User: What surface of the target, a DUF2249 domain-containing protein from Alphaproteobacteria, does this 92-residue minibinder cover?

Target: MSSEVPGSSWQDADGLHVDTRGLHPPDPMVAILWHIGRPGQFGPITAYFDRNPIFLLPELEELGWRYEYAMCEPDGVRLILRAAT

Starting binder: SRRKRAEIRREARRLVREGASLPELQRAGRKFLEDFQAALPENLPNPEVTLALLRDAFAYFLWRLREAERAGGEAEILAVFERFFDAVDALN

Modelled complex:
């Protein structure tokens, strides 16, 4: 199922985790869009990036999603994503 | 320069309205990026990071543009350009 979606993901008590580190652009942002577009997905999603996904952020807002930065450098950028209520 | 980027934005909108080919649209996006890069200060603290972010943004722009050209229409193609232009300008 998820072999067509870039990156890797797992579920735990904190929700869905989507790791995009090591992926070539644009795949990190493509992966996030795929996950937030799935039926019933409202977050929280912890998304892991090598770099700040600047082009993704306006699209998240247009889709009614909010984002918060959880961790930056040296391991990259980590965002917590939630559907707006 | 800011004036040059405004000219490039206007040209891109014209190309979209005229139904320009995908390569022409891609070239318009690249021209905007190149002008932005040329206007960056030479003493940026982390030029490697900035350039990597621009590369990421352009790769995403190209992907979105193909999606919009394939499945969308003029309005969606224009939206892809405007989001790209705004995201790049926000880096400064």
């Amino acid at each position: 199922m998820s072999s067509e979606v870039p990156g890797s993901s797992w579920q735990d008590a904190d929700g869905l985790h989507v790791d995009t580190r090591g992926l070539h652009p644009p795949d990190p942002m493509v992966a996030i869009l795929w996950h937030i577009g799935r039926p019933g997905q409202f977050g929280p999603i912890t998304a892991y990036f090598d770099r700040n996904p600047i082009f993704l952020l306006p699209e998240l807002e247009e889709l009614g999603w909010r984002y918060e930065y959880a961790m930056c450098e040296p391991d990259g950028v980590r965002l917590i994503l939630r559907a707006a209520t | 320069s800011r004036r040059k980027r405004a000219e490039i934005r206007r040209e891109a909108r014209r190309l979209v309205r005229e139904g320009a080919s995908l390569p022409e649209l891609q070239r318009a996006g690249r021209k905007f990026l190149e002008d932005f890069q040329a206007a960056l200060p030479e003493n940026l603290p982390n030029p490697e990071v900035t350039l990597a972010l621009l590369r990421d943004a352009f790769a995403y722009f190209l992907w979105r543009l193909r999606e919009a050209e394939r499945a969308g229409g003029e309005a969606e193609i224009l939206a892809v350009f405007e989001r790209f232009f705004d995201a790049v300008d926000a880096l400064n």

Expert: It covers a largely hydrophobic patch including target P25, P26, M29, V30, L33, I54 and F55, bordered by R51 and the acidic E59 and E62. Binder helices 3 and 4 supply the contacts. All structures and outcomes here are computed predictions, untested by experiment.

User: True or false: compared with the starting baseline, Y60->F/R83->K in the binder changes binding very little.

Expert: False; predicted binding improves. Without the hydroxyl, binder F60 trades a hydrogen bond to target E59 for packing, while still touching target P26, M29, L33 and F55. Binder K83 keeps the salt bridges to target E59 and E62 but leaves F55. Phenylalanine may suit this nonpolar patch better, though neither change is isolated. Both enter the baseline.

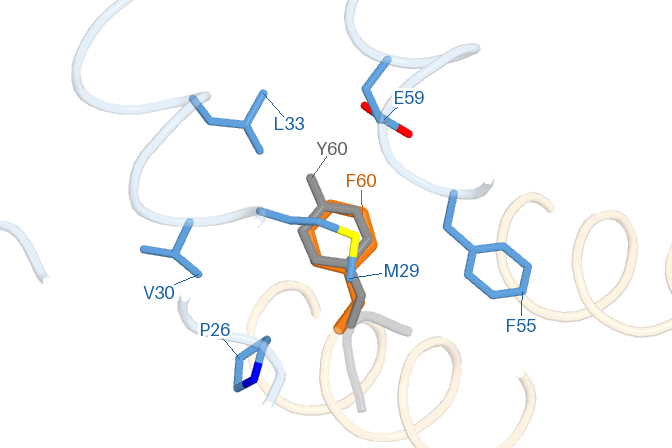
Y60->F beside target P26, M29, F55 and E59, with the old side chain gray, the new one orange and target residues blue. In every panel, a dashed line is a polar contact in that particular model; the text goes by what most predictions agree on, which may be fewer bonds.

User: Summarise the binding consequence of L53->D/A57->G.

Expert: Enhanced binding is predicted, and both changes carry forward. In helix 3, D53 keeps leucine's contact with target I54 but not F55, which G57 now only grazes. Binder F84 and V88 gain contact with that ring, so smaller side chains on helix 3 may let it settle against helix 4.

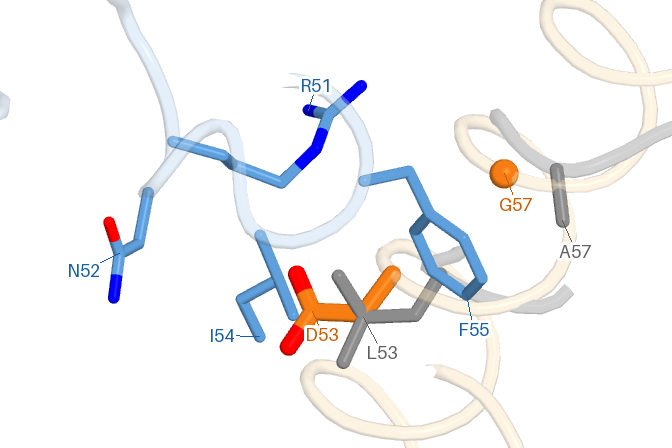
L53->D/A57->G near target R51, N52, I54 and F55.

User: Classify the effect of D56->H/F84->L on binding as increased, decreased or unchanged.

Expert: Decreased, and sharply, in the prediction. Binder H56 still touches target P25 and R51 but lacks aspartate's salt bridge to R51, while binder L84 stays against target F55. Losing that charge pair is a plausible cause, even though binder D53 picks up its own bridge to the arginine. The baseline stands.

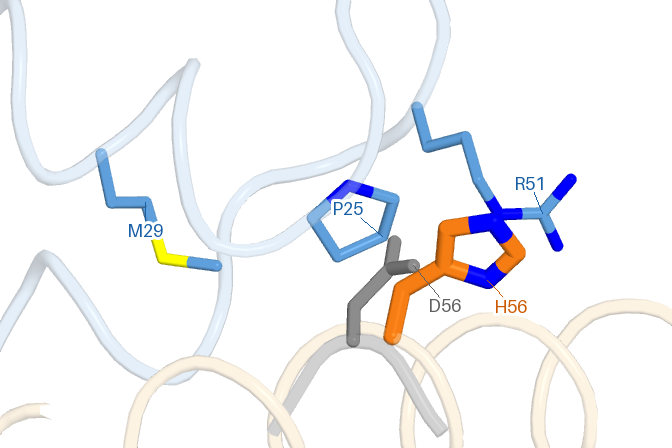
D56->H beside target P25, M29 and R51.

User: Does G57->S/F84->Q leave binding better or worse than the baseline?

Expert: Worse, as modelled. Binder S57 rests against target F55 more fully than glycine does, but polar Q84 loses that ring, as does binder V88. This suggests that contact from position 57 is a poor substitute for hydrophobic packing from helix 4.

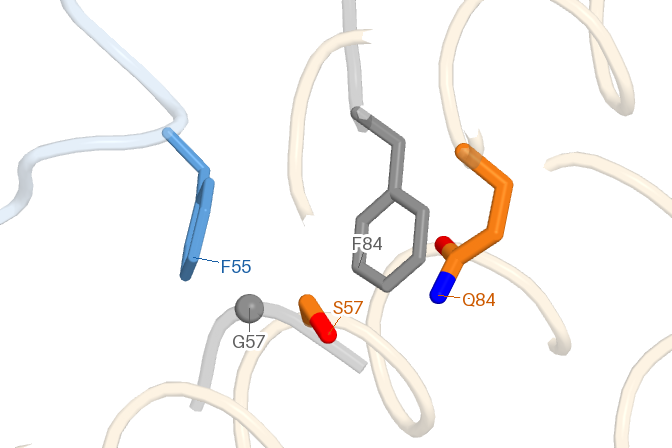
G57->S/F84->Q around target F55.

User: Tell me if G57->F/V88->W compromises binding.

Expert: Yes, predicted binding is badly compromised. Binder F57 now lies against target F55, but W88 loses valine's contact with it, and binder F60 and F84 lose theirs too. The added bulk probably disrupts the cluster around the target's ring.

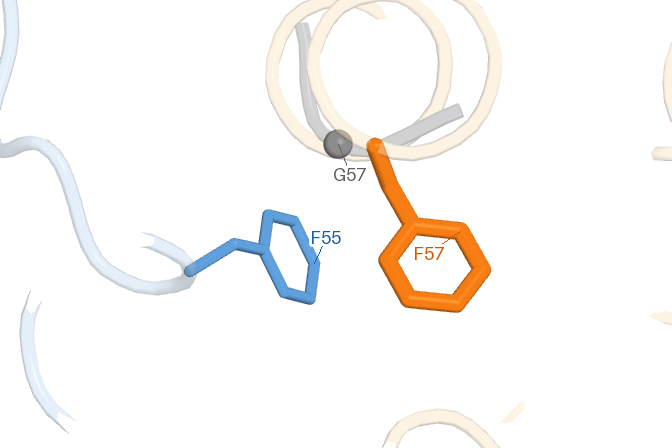
G57->F beside target F55.

User: Is R64->H/K83->R predicted to strengthen or weaken binding?

Expert: It is predicted to strengthen it, making this design the baseline. Binder H64 replaces a salt bridge to target E59 with a hydrogen bond and packing. The restored R83 touches target E59 but bridges only to E62, and binder F60 extends to target V30 and L56. A closer fit may outweigh the lost charge pairs, although the credit cannot be divided between the changes.

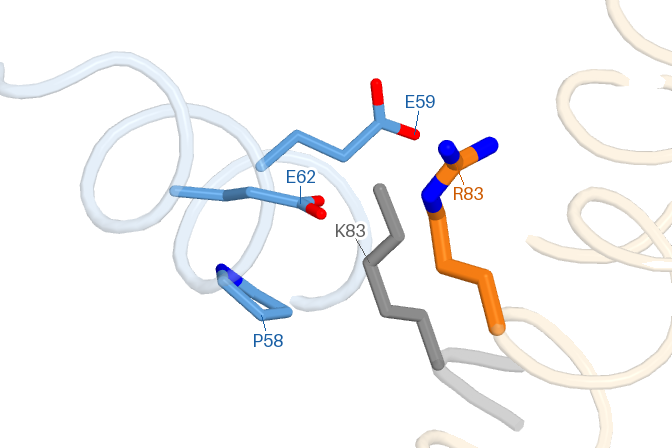
K83->R near target P58, E59 and E62.

User: True or false: against this baseline, L54->K/H64->N changes binding very little.

Expert: False; predicted binding deteriorates greatly. Binder position 54 has no stable target contact either way. N64 keeps the hydrogen bond to target E59 but lacks histidine's packing, and binder F60 loses target V30. The histidine ring may therefore matter; the contacts do not reveal what lysine contributes.

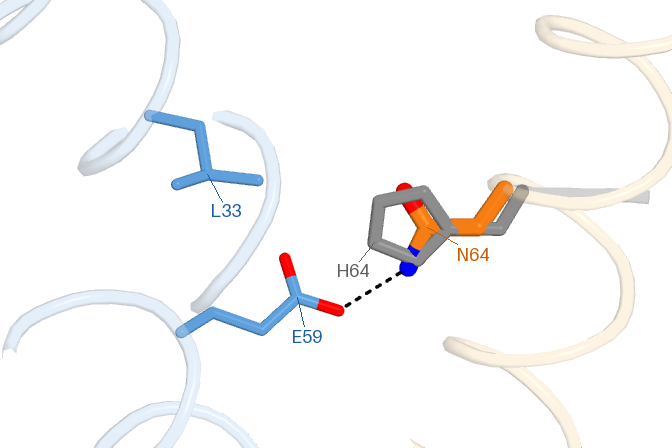
H64->N beside target L33 and E59.

User: Summarise what F60->M/H64->N does to binding.

Expert: Greatly reduced binding is expected. Binder M60 retains target P26, M29 and F55 but gives up V30, L33, L56 and E59. Binder N64 still hydrogen bonds to target E59, with its packing moving to M29. A flexible methionine seems unable to cover the patch as a broad aromatic ring does, though asparagine may share the blame.

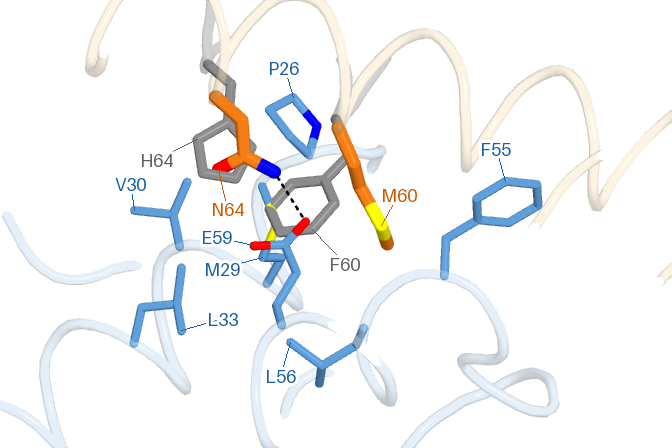
F60->M/H64->N among target P26, M29, V30, L33, F55, L56 and E59.

User: With H64->Y/R83->S, is binding increased, decreased or unchanged?

Expert: Decreased, by a large predicted margin. Binder Y64 makes the same kinds of contact with target E59 as histidine, but S83 loses arginine's hold on target E59 and E62. Binder A87 also parts from target F55. Serine is probably too short to reach the acidic edge, though a cost from tyrosine remains possible.

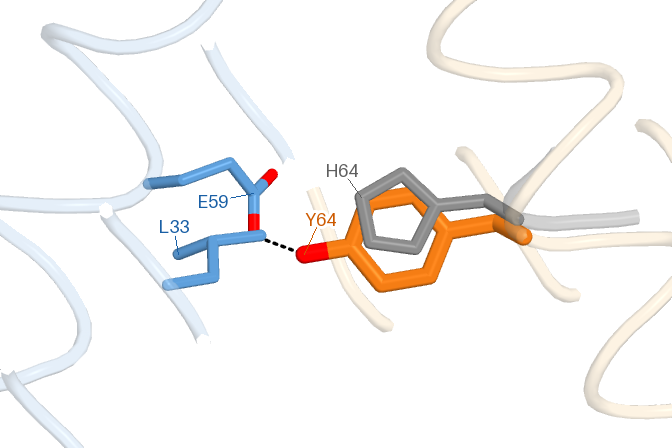
H64->Y beside target L33 and E59.

User: Is binding better or worse with D53->L/R83->H?

Expert: Neither; predicted binding looks about equal, so the baseline stays. Binder L53 touches target R51 and N52 instead of I54. Binder H83 exchanges the salt bridge for hydrogen bonds to target E59 and E62, and also meets P58. These gains may offset losses elsewhere, including binder H64's hydrogen bond and binder F60's contact with target V30.

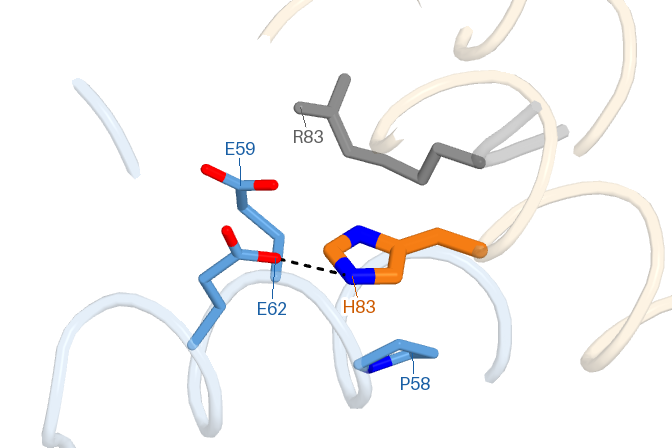
R83->H near target P58, E59 and E62.

User: Does A59->F/A87->W compromise binding?

Expert: Yes, severely, according to the prediction. In the baseline, binder A59 sits against target P25 and P26, and binder A87 against target F55. This design cannot be placed reliably on the target, so its contacts are unknown. Large rings plausibly do not fit where those methyl groups sit.

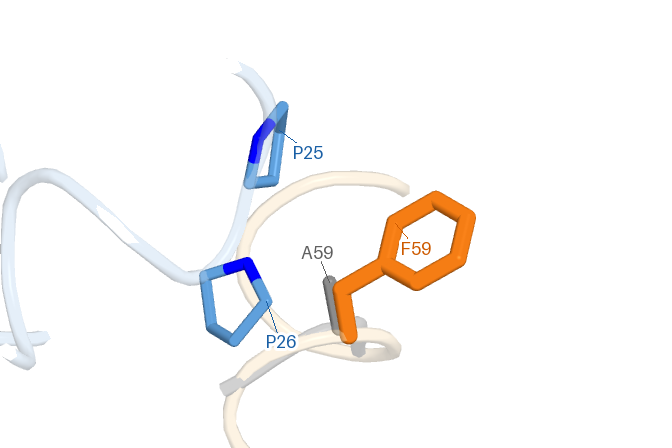
A59->F beside target P25 and P26.

User: Should W63->L/R83->H strengthen or weaken binding?

Expert: It is predicted to weaken it greatly. Binder W63 spans target P26, V30 and L33 in the baseline, and binder R83 pairs with target E62; no dependable bound arrangement emerges after the changes. Since H83 is tolerated alongside D53->L, losing tryptophan's broad surface is the likelier cause.

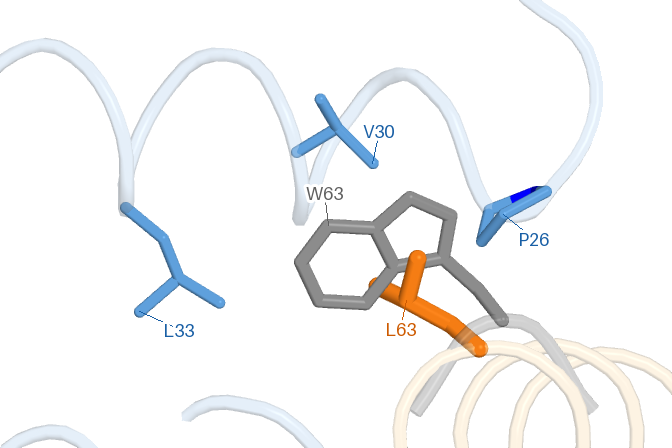
W63->L near target P26, V30 and L33.

User: True or false: G57->I/A59->F makes very little difference to binding.

Expert: False; modelled binding deteriorates steeply. Binder I57 presses on target F55, and binder F59 reaches target M29, V30 and L33 as well as P26. But the binder shifts, separating its D53, D56 and F60 from target I54, P25 and P26, respectively. The larger side chains appear to gain contacts at the expense of the overall fit.

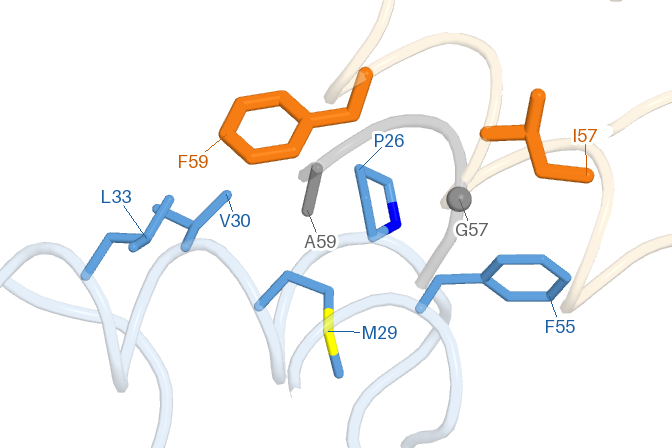
G57->I/A59->F near target P26, M29, V30, L33 and F55, with the old binder laid onto the new pose.

User: Sum up the effect of D53->E/A87->G on binding.

Expert: Reduced binding is predicted. Binder E53 touches target I54 just as aspartate does, whereas binder G87 hardly reaches target F55. Removing alanine's methyl group probably costs useful packing, and glycine may also make helix 4 less stable.

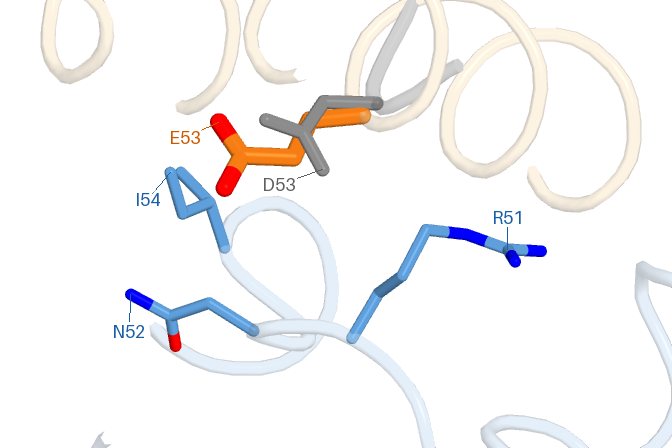
D53->E near target R51, N52 and I54.

User: Classify binding with D53->R/D56->E as increased, decreased or unchanged.

Expert: Heavily decreased, as computed. The baseline has binder D53 on target I54 and binder D56 paired with target R51, but this design's placement is too uncertain to read contacts from. The new arginine might repel target R51, and glutamate may be too long to reproduce the salt bridge.

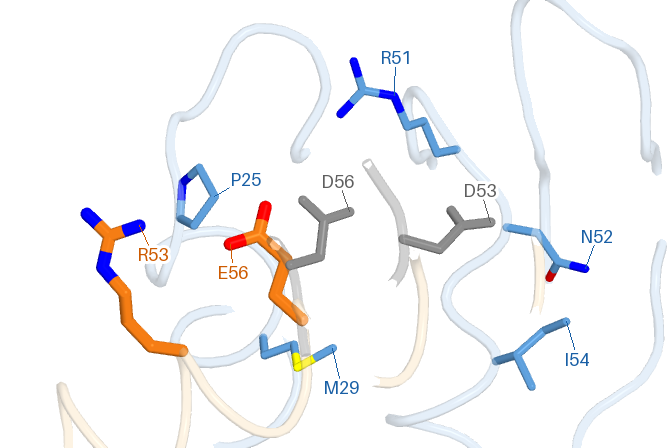
D53->R/D56->E near target P25, R51, N52 and I54.

User: Tell me whether D56->T/F84->M binds better or worse than the baseline.

Expert: Far worse, in the prediction, with no trustworthy bound structure. Threonine lacks the charge that pairs binder D56 with target R51, and methionine replaces a ring that rests on target F55. Either loss could be responsible.

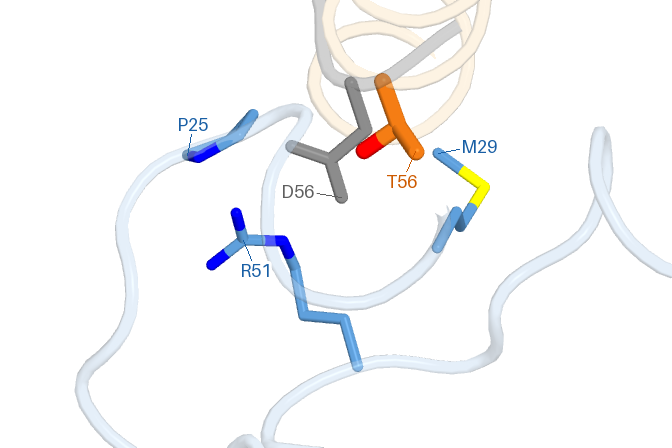
D56->T near target P25, M29 and R51, with the variant laid onto the earlier design's pose.

User: Tell me if V49->F/H64->N compromises binding.

Expert: Yes, predicted binding is compromised. Binder position 49, in a loop, has no lasting target contact before or after. N64 again keeps the hydrogen bond to target E59 without the packing. Binder A52 gains a backbone hydrogen bond to target R51, but binder R55 brings a like charge close to it. Lost packing and repulsion may both contribute.

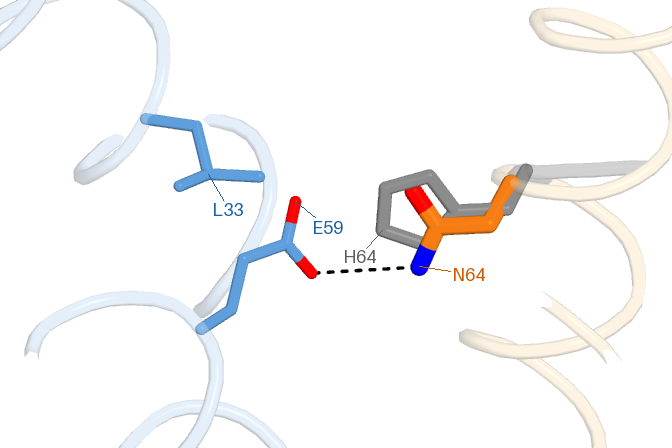
H64->N next to target L33 and E59.

User: Which design is best overall?

Expert: The one carrying L53->D/A57->G/Y60->F/R64->H, with position 83 back at its original arginine. It is predicted to bind far better than the start, with a confidently modelled interface.

Its sequence: SRRKRAEIRREARRLVREGASLPELQRAGRKFLEDFQAALPENLPNPEVTLADLRDGFAFFLWHLREAERAGGEAEILAVFERFFDAVDALN

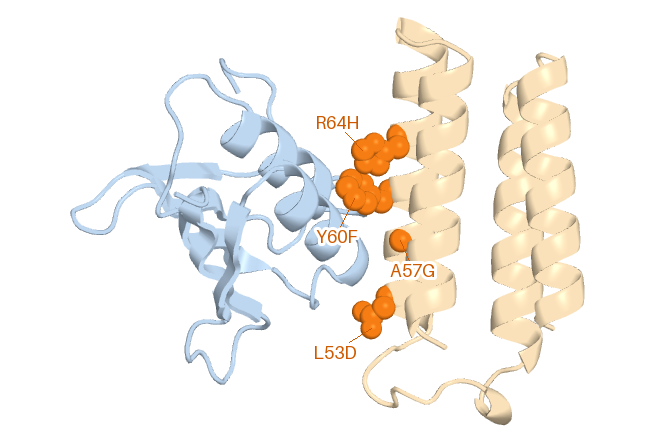
The whole final complex, with the target pale blue, the binder pale orange and side chains that differ from the start as orange spheres.

User: What does this target want from a binder?

Expert: The changes come in pairs, so preferences at single positions are inferences. The predictions favor an aromatic centre, with binder F60 and W63 covering the patch around target P26, V30 and L33. They also favor hydrophobic binder F84, A87, V88 and L91 around target F55, with glycine at binder 57 leaving room and alanine at binder 59 facing the target's prolines.

At the edges, they favor aspartate at binder 56 for target R51, histidine at binder 64 for target E59, and a side chain at binder 83 that can bond to target E62, whether arginine, lysine or histidine. Binder 53 appears to accept aspartate or leucine.

Designs fare worse in the predictions when they add bulk at binder 57, 59, 87 or 88, remove the rings at 60, 63 or 84, or replace D56. Asparagine at 64, serine at 83, glycine at 87 and arginine at 53 are also best avoided.